Fitting a nanobody to an actinomycete DUF1579 protein

The nanobody covered a surface of strands and neighboring loops on a DUF1579 domain-containing protein from Actinomycetes. Valines, methionines and tryptophans made parts of that surface oily, while glutamates and aspartates scattered negative charge across it.

Target sequence: MRDWEPLIGSWSSSGRTVERPGEPAVEIAGTDVYAWGPGRRFVLHTVEVRMGQERVEVHEVIGEPDGDGAVLMRSFDGHGGTALMRASQDPAGAWLFTGPSERARLEVGRDGRSMAAIWERRTDGGTTWEPWMDMSFRRTS

Starting nanobody: QVQLQESGGGLVQPGGSLRLSCAASGTSLSSSAVGWYRQAPGKERELVASIFLRGFTLYAESVEGRFTISRDNVKNTLYLQMNSLKPEDTAMYYCRDPDTGSWGQGTQVTVSS

Backbone model:
Amino acid sequence: MRDWEPLIGSWSSSGRTVERPGEPAVEIAGTDVYAWGPGRRFVLHTVEVRMGQERVEVHEVIGEPDGDGAVLMRSFDGHGGTALMRASQDPAGAWLFTGPSERARLEVGRDGRSMAAIWERRTDGGTTWEPWMDMSFRRTS
Amino acid sequence: QVQLQESGGGLVQPGGSLRLSCAASGTSLSSSAVGWYRQAPGKERELVASIFLRGFTLYAESVEGRFTISRDNVKNTLYLQMNSLKPEDTAMYYCRDPDTGSWGQGTQVTVSS
């Protein structure tokens, strides 16, 4: 999990959903915190944002091994829902998160004080992916 | 085989409330970005609300603050709580799993003054 050190800290987050016919863009703002779990074997990720008028709160535990340097991310939301995604790094050092119907690419800026993520969703028939949310982050600690 | 079955529609007065249900079989709603769509006569289908894997929710501007999407992973059921209903909410309502591309038969909501 040492490869995850660039994410550790507190971040001010902002973003927007992709506008489509019948789906107006929605602004997103809040905080993201990445912290070391016990023994620096896990990363604990806390999301607290507003998405339009909706509050979104998610706790995520990252680090359960899944083979070939990949780890699992387990998410727990404020509605009692859970999710499971696979997390890894590509050769360029970006973080990749992949679930059955959503995926993301997260990049940390060269100064270590910014990062950006593009979230995609699967479309009709499960054969294509489309962007649905863009996020930007600025380190606050 | 994936099946989605909507229920809970009906006739209601303006300002009233309804709760729609979508029971799923052959797929897990907890693993999909699922949503509610609607189609009024003479209009295209439009997104009403979606709930994503990590509990992120998206609402059409016309329903935000009045409608609430939720899911019950134990019952494998998606819900839409519709409050403060208006005549313009009159439509056939569908749930959809984008992974399968399938649509249910829909449930009619009619808001009559």
């Amino acid at each position: 999990m040492r490869d995850w050190e660039p994410l550790i800290g507190s971040w001010s987050s902002s973003g927007r959903t992709v506008e489509r016919p019948g789906e107006p863009a929605v602004e997103i703002a809040g905080t993201d915190v990445y912290a070391w779990g016990p023994g620096r074997r896990f990363v604990l990720h806390t999301v607290e944002v507003r998405m339009g008028q909706e509050r979104v709160e998610v706790h995520e535990v990252i680090g359960e091994p899944d083979g070939d340097g990949a780890v699992l991310m387990r998410s727990f939301d404020g509605h009692g829902g859970t999710a499971l995604m696979r997390a890894s790094q590509d050769p360029a050092g970006a973080w990749l998160f992949t679930g059955p119907s959503e995926r993301a690419r997260l990049e940390v800026g060269r100064d270590g004080r910014s990062m950006a993520a593009i979230w995609e969703r699967r479309t009709d028939g499960g054969t294509t992916w489309e962007p649905w949310m863009d996020m930007s982050f600025r380190r606050t600690s | 085989q994936v099946q989605l079955q909507e229920s809970g529609g009906g006739l209601v007065q303006p300002g009233g409330s309804l709760r729609l249900s979508c029971a799923a079989s052959g797929t897990s709603l907890s693993s999909s970005a699922v949503g509610w769509y609607r189609q009024a006569p003479g209009k295209e289908r439009e997104l009403v609300a979606s709930i994503f894997l990590r509990g992120f929710t998206l609402y059409a501007e016309s329903v935000e603050g009045r409608f609430t999407i939720s899911r019950d992973n134990v019952k494998n059921t998606l819900y839409l709580q519709m409050n403060s209903l208006k005549p313009e909410d009159t439509a056939m309502y569908y749930c959809r799993d984008p992974d399968t591309g399938s649509w249910g038969q829909g449930t009619q909501v009619t808001v009559s003054s």

Every structure and binding effect here was computed rather than measured, so each remains a prediction, however believable. Residues are numbered sequentially along each chain, without an antibody scheme.

At the start, the binder's CDR2 loop made most of the contacts, notably through Phe52, Leu53, Arg54 and Phe56. Each variant was made from, and compared with, the best design so far, called the baseline.

With p.Ser30Ala + p.Phe52Leu, predicted affinity rose, and the variant became the baseline. In the binder's CDR1, Ser30 had only grazed target Thr82, whereas Ala30 hydrogen-bonded to it, backbone to backbone. Binder Phe52 had rested against target Glu102, Arg121 and Trp132, and the smaller leucine kept just Trp132. Either mutation could have been responsible.

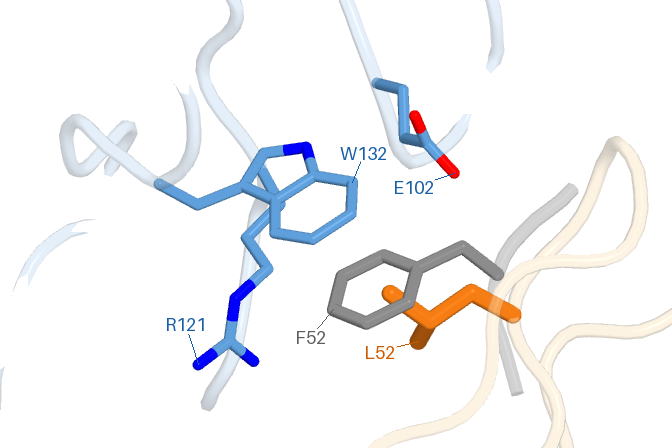
The p.Phe52Leu site, with the old side chain gray, the new one orange, and target Glu102, Arg121 and Trp132 blue. In every panel, a dashed line is a polar contact in that particular model; the text follows the consensus of the predictions, so the two can differ.

In CDR3, p.Pro98Met was predicted to be beneficial and was kept. Proline had scarcely reached target Gly125, but methionine lay against target Thr123, suggesting that a longer side chain suited this loop. Elsewhere, binder Leu58 met target Met51, and binder Asp99 gained a hydrogen bond to target Ser101.

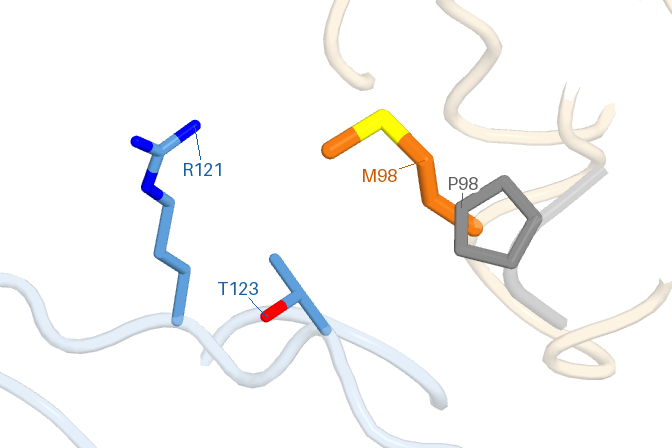
The p.Pro98Met site with target Arg121 and Thr123.

The pair p.Leu53Ser + p.Met98Phe raised predicted affinity sharply and set a new baseline. Binder Ser53 gave up leucine's contacts with target Ala83 and Pro100, kept the backbone hydrogen bond to target Glu102, and also bonded to it through its hydroxyl, a natural partner for a carboxylate. Binder Phe98 stayed against target Thr123, and binder Arg71 gained a salt bridge with target Asp77. Neither mutation was tested alone.

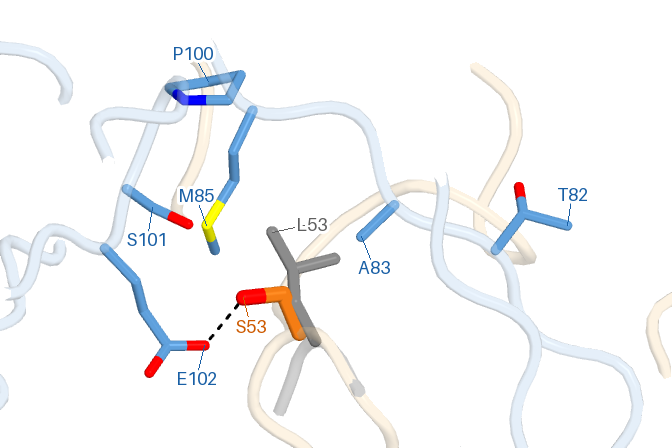
The p.Leu53Ser site with target Ala83, Pro100 and Glu102.

Predicted affinity fell with p.Ser31Arg + p.Tyr59Asp, so the baseline stood. Binder position 31 only brushed target Thr82 before and after, and binder position 59 had no lasting target contact in either form. The contacts did not explain the loss.

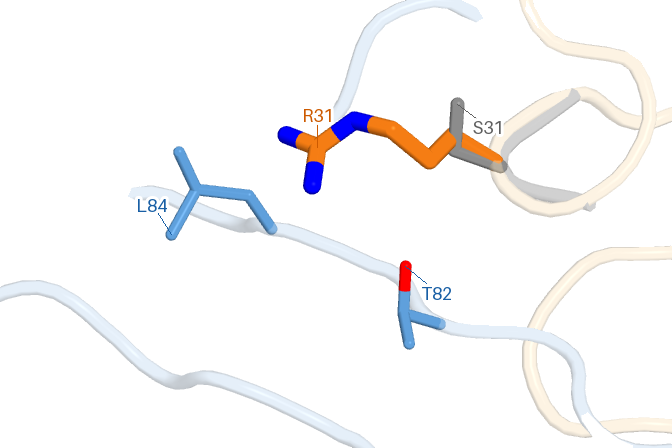
The p.Ser31Arg site with target Thr82 and Leu84.

The mutation p.Phe56Ala was predicted to be deleterious and was dropped. The binder's ring had covered a hydrophobic patch of target Val49, Met51, Val56, Trp132 and Met133. With alanine, the nanobody adopted a different pose, in which this residue merely skimmed target Ala116 and Ser136. The ring had probably helped hold the binder in position.

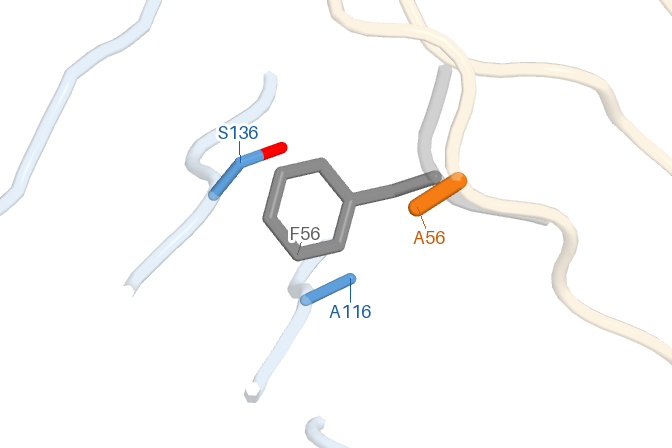
The p.Phe56Ala site with target Ala116 and Ser136, the old binder laid onto the new pose.

Nearby, p.Leu58Gly lowered predicted affinity and was set aside. Binder Leu58 had leaned on target Met51 and Trp132, while glycine made no consistent contact. New backbone hydrogen bonds from CDR3 apparently could not make up for uncovering those nonpolar side chains.

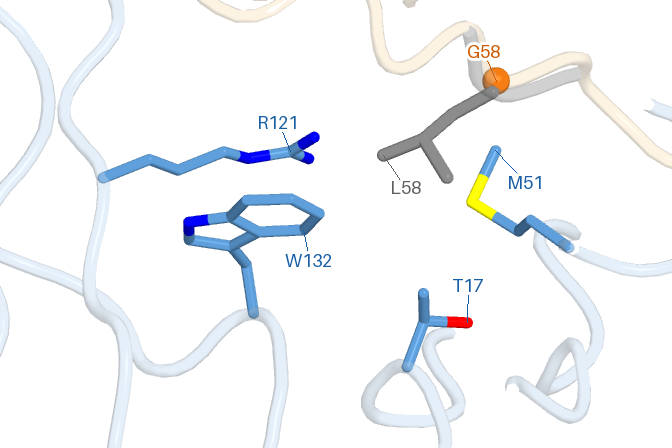
The p.Leu58Gly site with target Met51, Arg121 and Trp132.

For p.Phe56Ile + p.Thr57Asp, predicted affinity fell steeply, and neither mutation was kept. Binder Ile56 still reached target Met51, Val56 and Trp132 but missed Val49 and Met133. Binder Thr57 had hydrogen-bonded to target Glu54, whereas aspartate put a negative charge beside that acid. Thinner packing and charge repulsion were both plausible causes.

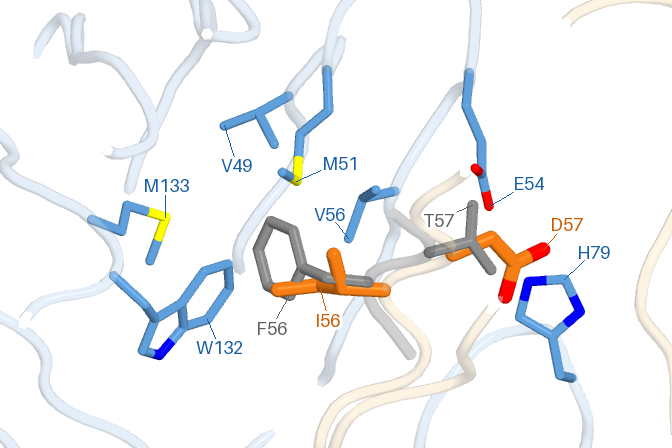
The p.Phe56Ile + p.Thr57Asp sites with target Val49, Met51, Glu54, Val56, Trp132 and Met133.

Next, p.Ser53Gly was predicted to be strongly deleterious and was discarded. The backbone hydrogen bond to target Glu102 survived, but the one from serine's hydroxyl was gone. Glycine offered no packing in exchange, and its flexibility may also have loosened CDR2.

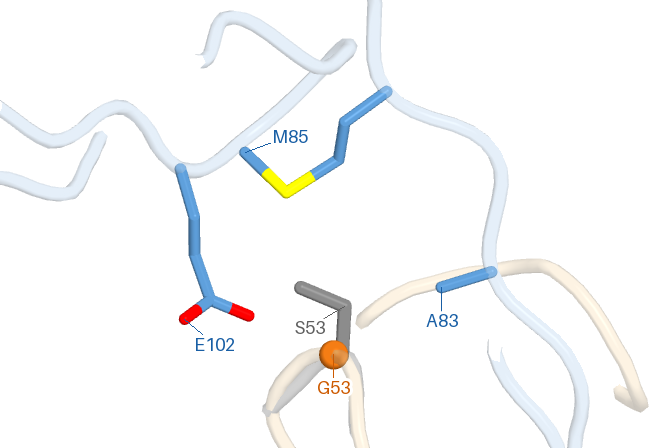
The p.Ser53Gly site with target Ala83, Met85 and Glu102.

With p.Thr57Leu, predicted affinity stayed about level, and the baseline kept threonine. Leucine exchanged the hydrogen bond and packing at target Glu54 for contact with target His79. Either that bond was worth little or the new contact made up for it.

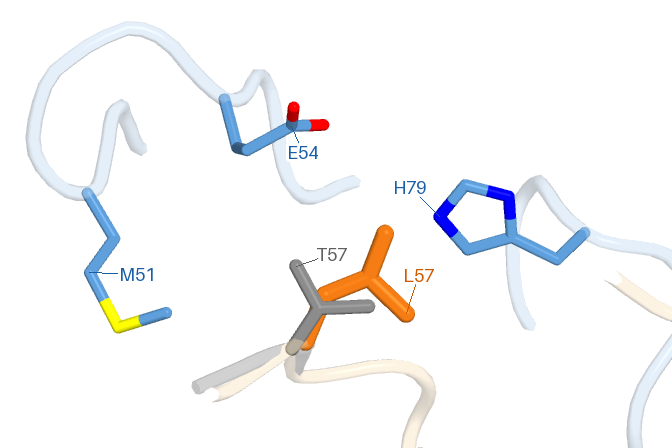
The p.Thr57Leu site with target Met51, Glu54 and His79.

Back in CDR3, p.Arg96Leu raised predicted affinity and joined the baseline. Arginine had hydrogen-bonded to target Thr123 and lain against Asp124. Leucine settled on target Gly125, while binder Tyr37 picked up a hydrogen bond to the backbone of target Thr123. A compact nonpolar side chain may have been cheaper to bury here than a charged one, which must shed water.

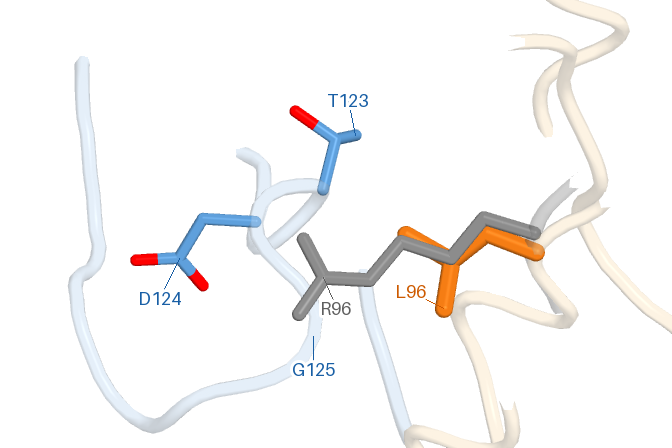
The p.Arg96Leu site with target Thr123, Asp124 and Gly125.

The variant p.Ser31Leu was predicted to be deleterious and went no further. Like serine, leucine made only glancing contact with target Thr82, so the contacts offered no clear reason.

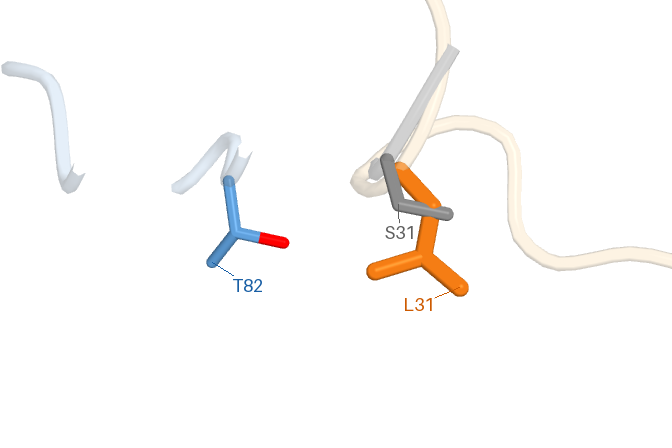
The p.Ser31Leu site with target Thr82.

Together, p.Ala30Ser + p.Ser53Ile were predicted to be neutral, leaving the baseline in place. Binder Ser30 retained the backbone hydrogen bond to target Thr82, which therefore did not require alanine. Binder Ile53 lacked a hydroxyl but kept its backbone bond to target Glu102 and nestled among target Ala83, Met85 and Trp119. Nonpolar packing may have stood in for the polar contact.

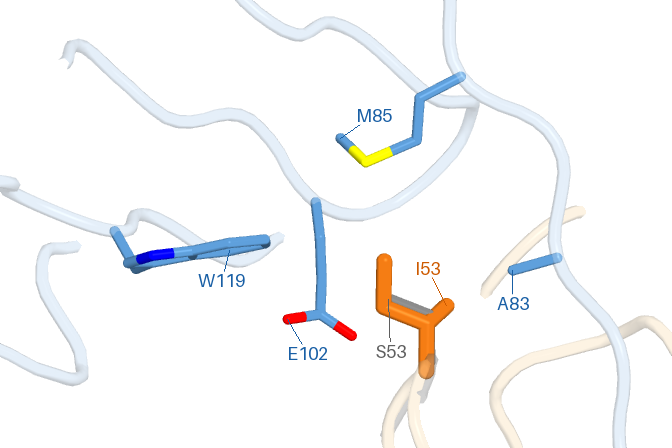
The p.Ser53Ile site with target Ala83, Met85, Glu102 and Trp119.

After p.Ala30Leu + p.Leu52Val, predicted affinity fell sharply, and the pair was rejected. Binder position 30 still bonded to target Thr82, and position 52 still touched target Glu102 and Trp132. Farther off, binder Phe56 traded target Val49 for Met133, and binder Asn73 lost its hydrogen bond to target Gly80. These modest shifts did not readily explain so large a fall or single out either mutation.

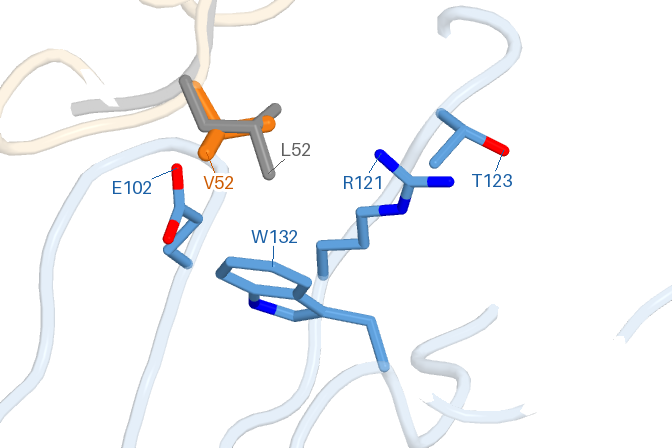
The p.Leu52Val site with target Glu102, Arg121 and Trp132.

The combination p.Leu58Ile + p.Phe98Tyr lowered predicted affinity and was not carried forward. Binder Ile58 held on to target Trp132 but swapped Met51 for Glu23. Binder Tyr98 left target Thr123 and only brushed Ser101 and Arg122, while binder Tyr37 lost its hydrogen bond to that loop. Both mutations were chemically conservative, yet each gave up a contact that may have mattered.

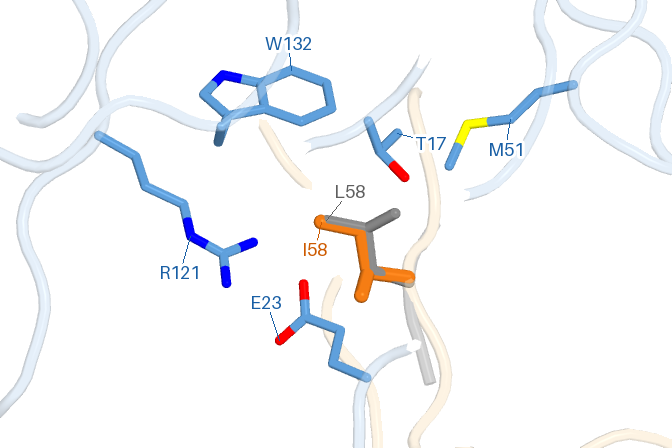
The p.Leu58Ile site with target Glu23, Met51 and Trp132.

On its own, p.Arg54Met was predicted to be strongly deleterious, so arginine stayed. Binder Arg54 had stretched along target Val58, Ser75 and Trp119 and formed a salt bridge with target Glu60. Methionine retained only the contact with target Val58. This site appeared to favor a long side chain with a positive tip.

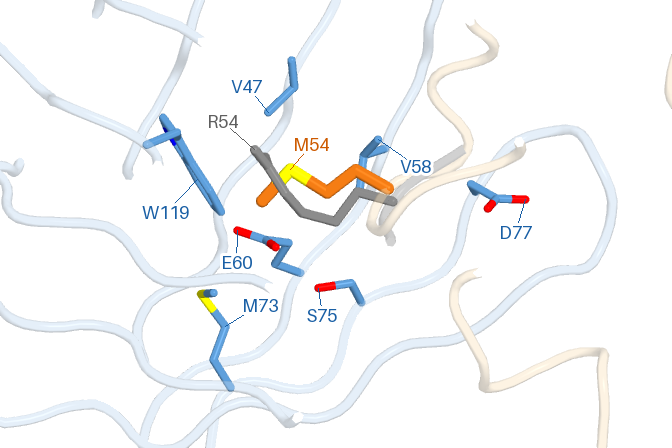
The p.Arg54Met site with target Val58, Glu60, Ser75 and Trp119.

With p.Leu52Asn, predicted affinity fell a long way, and the baseline held. Leucine had sat against target Glu102 and Trp132. A polar amide may have been a poor match for the tryptophan, but the variant could not be placed reliably on the target, so its contacts were unknown.

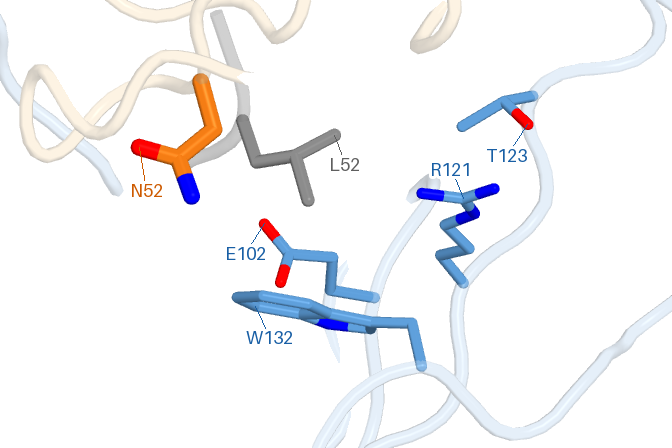
The p.Leu52Asn variant laid onto the earlier design's pose, with target Glu102, Arg121 and Trp132.

The pair p.Ser53His + p.Thr57His was predicted to be neutral and was not adopted. Binder His53 kept the backbone bond to target Glu102, touched target Ala83 and hydrogen-bonded to the backbone of target Thr82. Binder His57 bonded to target Glu54 and reached target His79. The histidines seemed to offer about as much as the small hydroxyl residues they replaced.

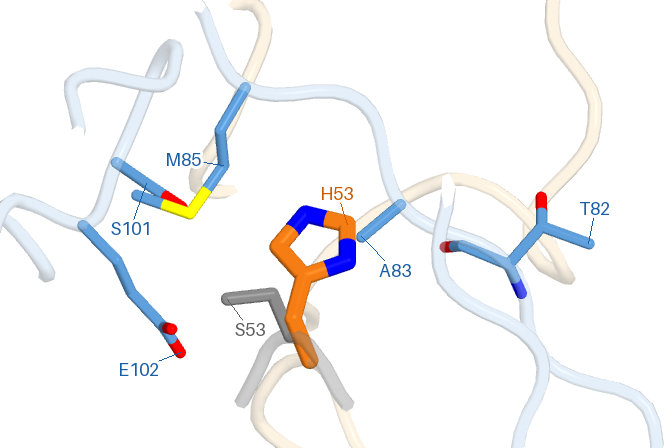
The p.Ser53His site with target Thr82, Ala83 and Glu102.

The best design overall carried p.Ser30Ala + p.Phe52Leu + p.Leu53Ser + p.Arg96Leu + p.Pro98Phe. Its predicted affinity was far above that of the starting nanobody, and its interface was modelled with confidence.

Final nanobody: QVQLQESGGGLVQPGGSLRLSCAASGTSLASSAVGWYRQAPGKERELVASILSRGFTLYAESVEGRFTISRDNVKNTLYLQMNSLKPEDTAMYYCLDFDTGSWGQGTQVTVSS

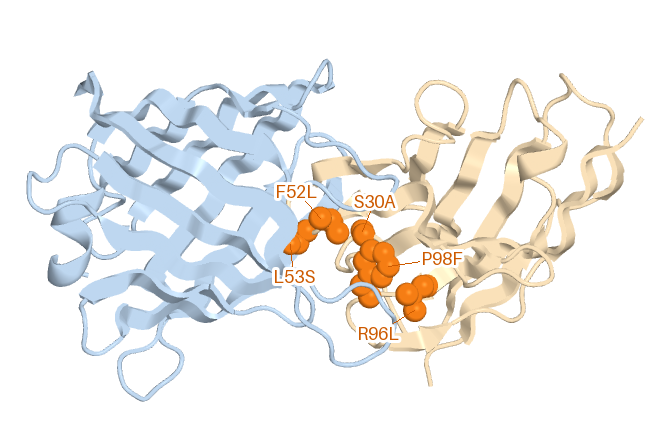
The whole final complex, with the target pale blue, the binder pale orange, and side chains that differ from the start as orange spheres.

Against this target, the predictions favored a binder anchored by CDR2. They preferred arginine at binder position 54, paired with target Glu60, and a broad hydrophobic ring at binder position 56, over target Met51, Val56 and Trp132. Leucines at binder positions 52 and 58 completed the cover around that tryptophan. Binder position 53 seemed to need a side chain that engaged the area around target Glu102, whether by hydrogen bonding or packing, while position 57 tolerated several uncharged residues. In CDR3, the favored arrangement put Leu96 and a large nonpolar residue at position 98 against the target loop from Thr123 to Gly125.

The predictions argued against binder glycine at 53 or 58, alanine at 56, asparagine at 52, methionine at 54 and leucine at 31. They also disfavored an acid beside target Glu54, valine at binder position 52 and tyrosine at 98, though each of those was seen only alongside another mutation.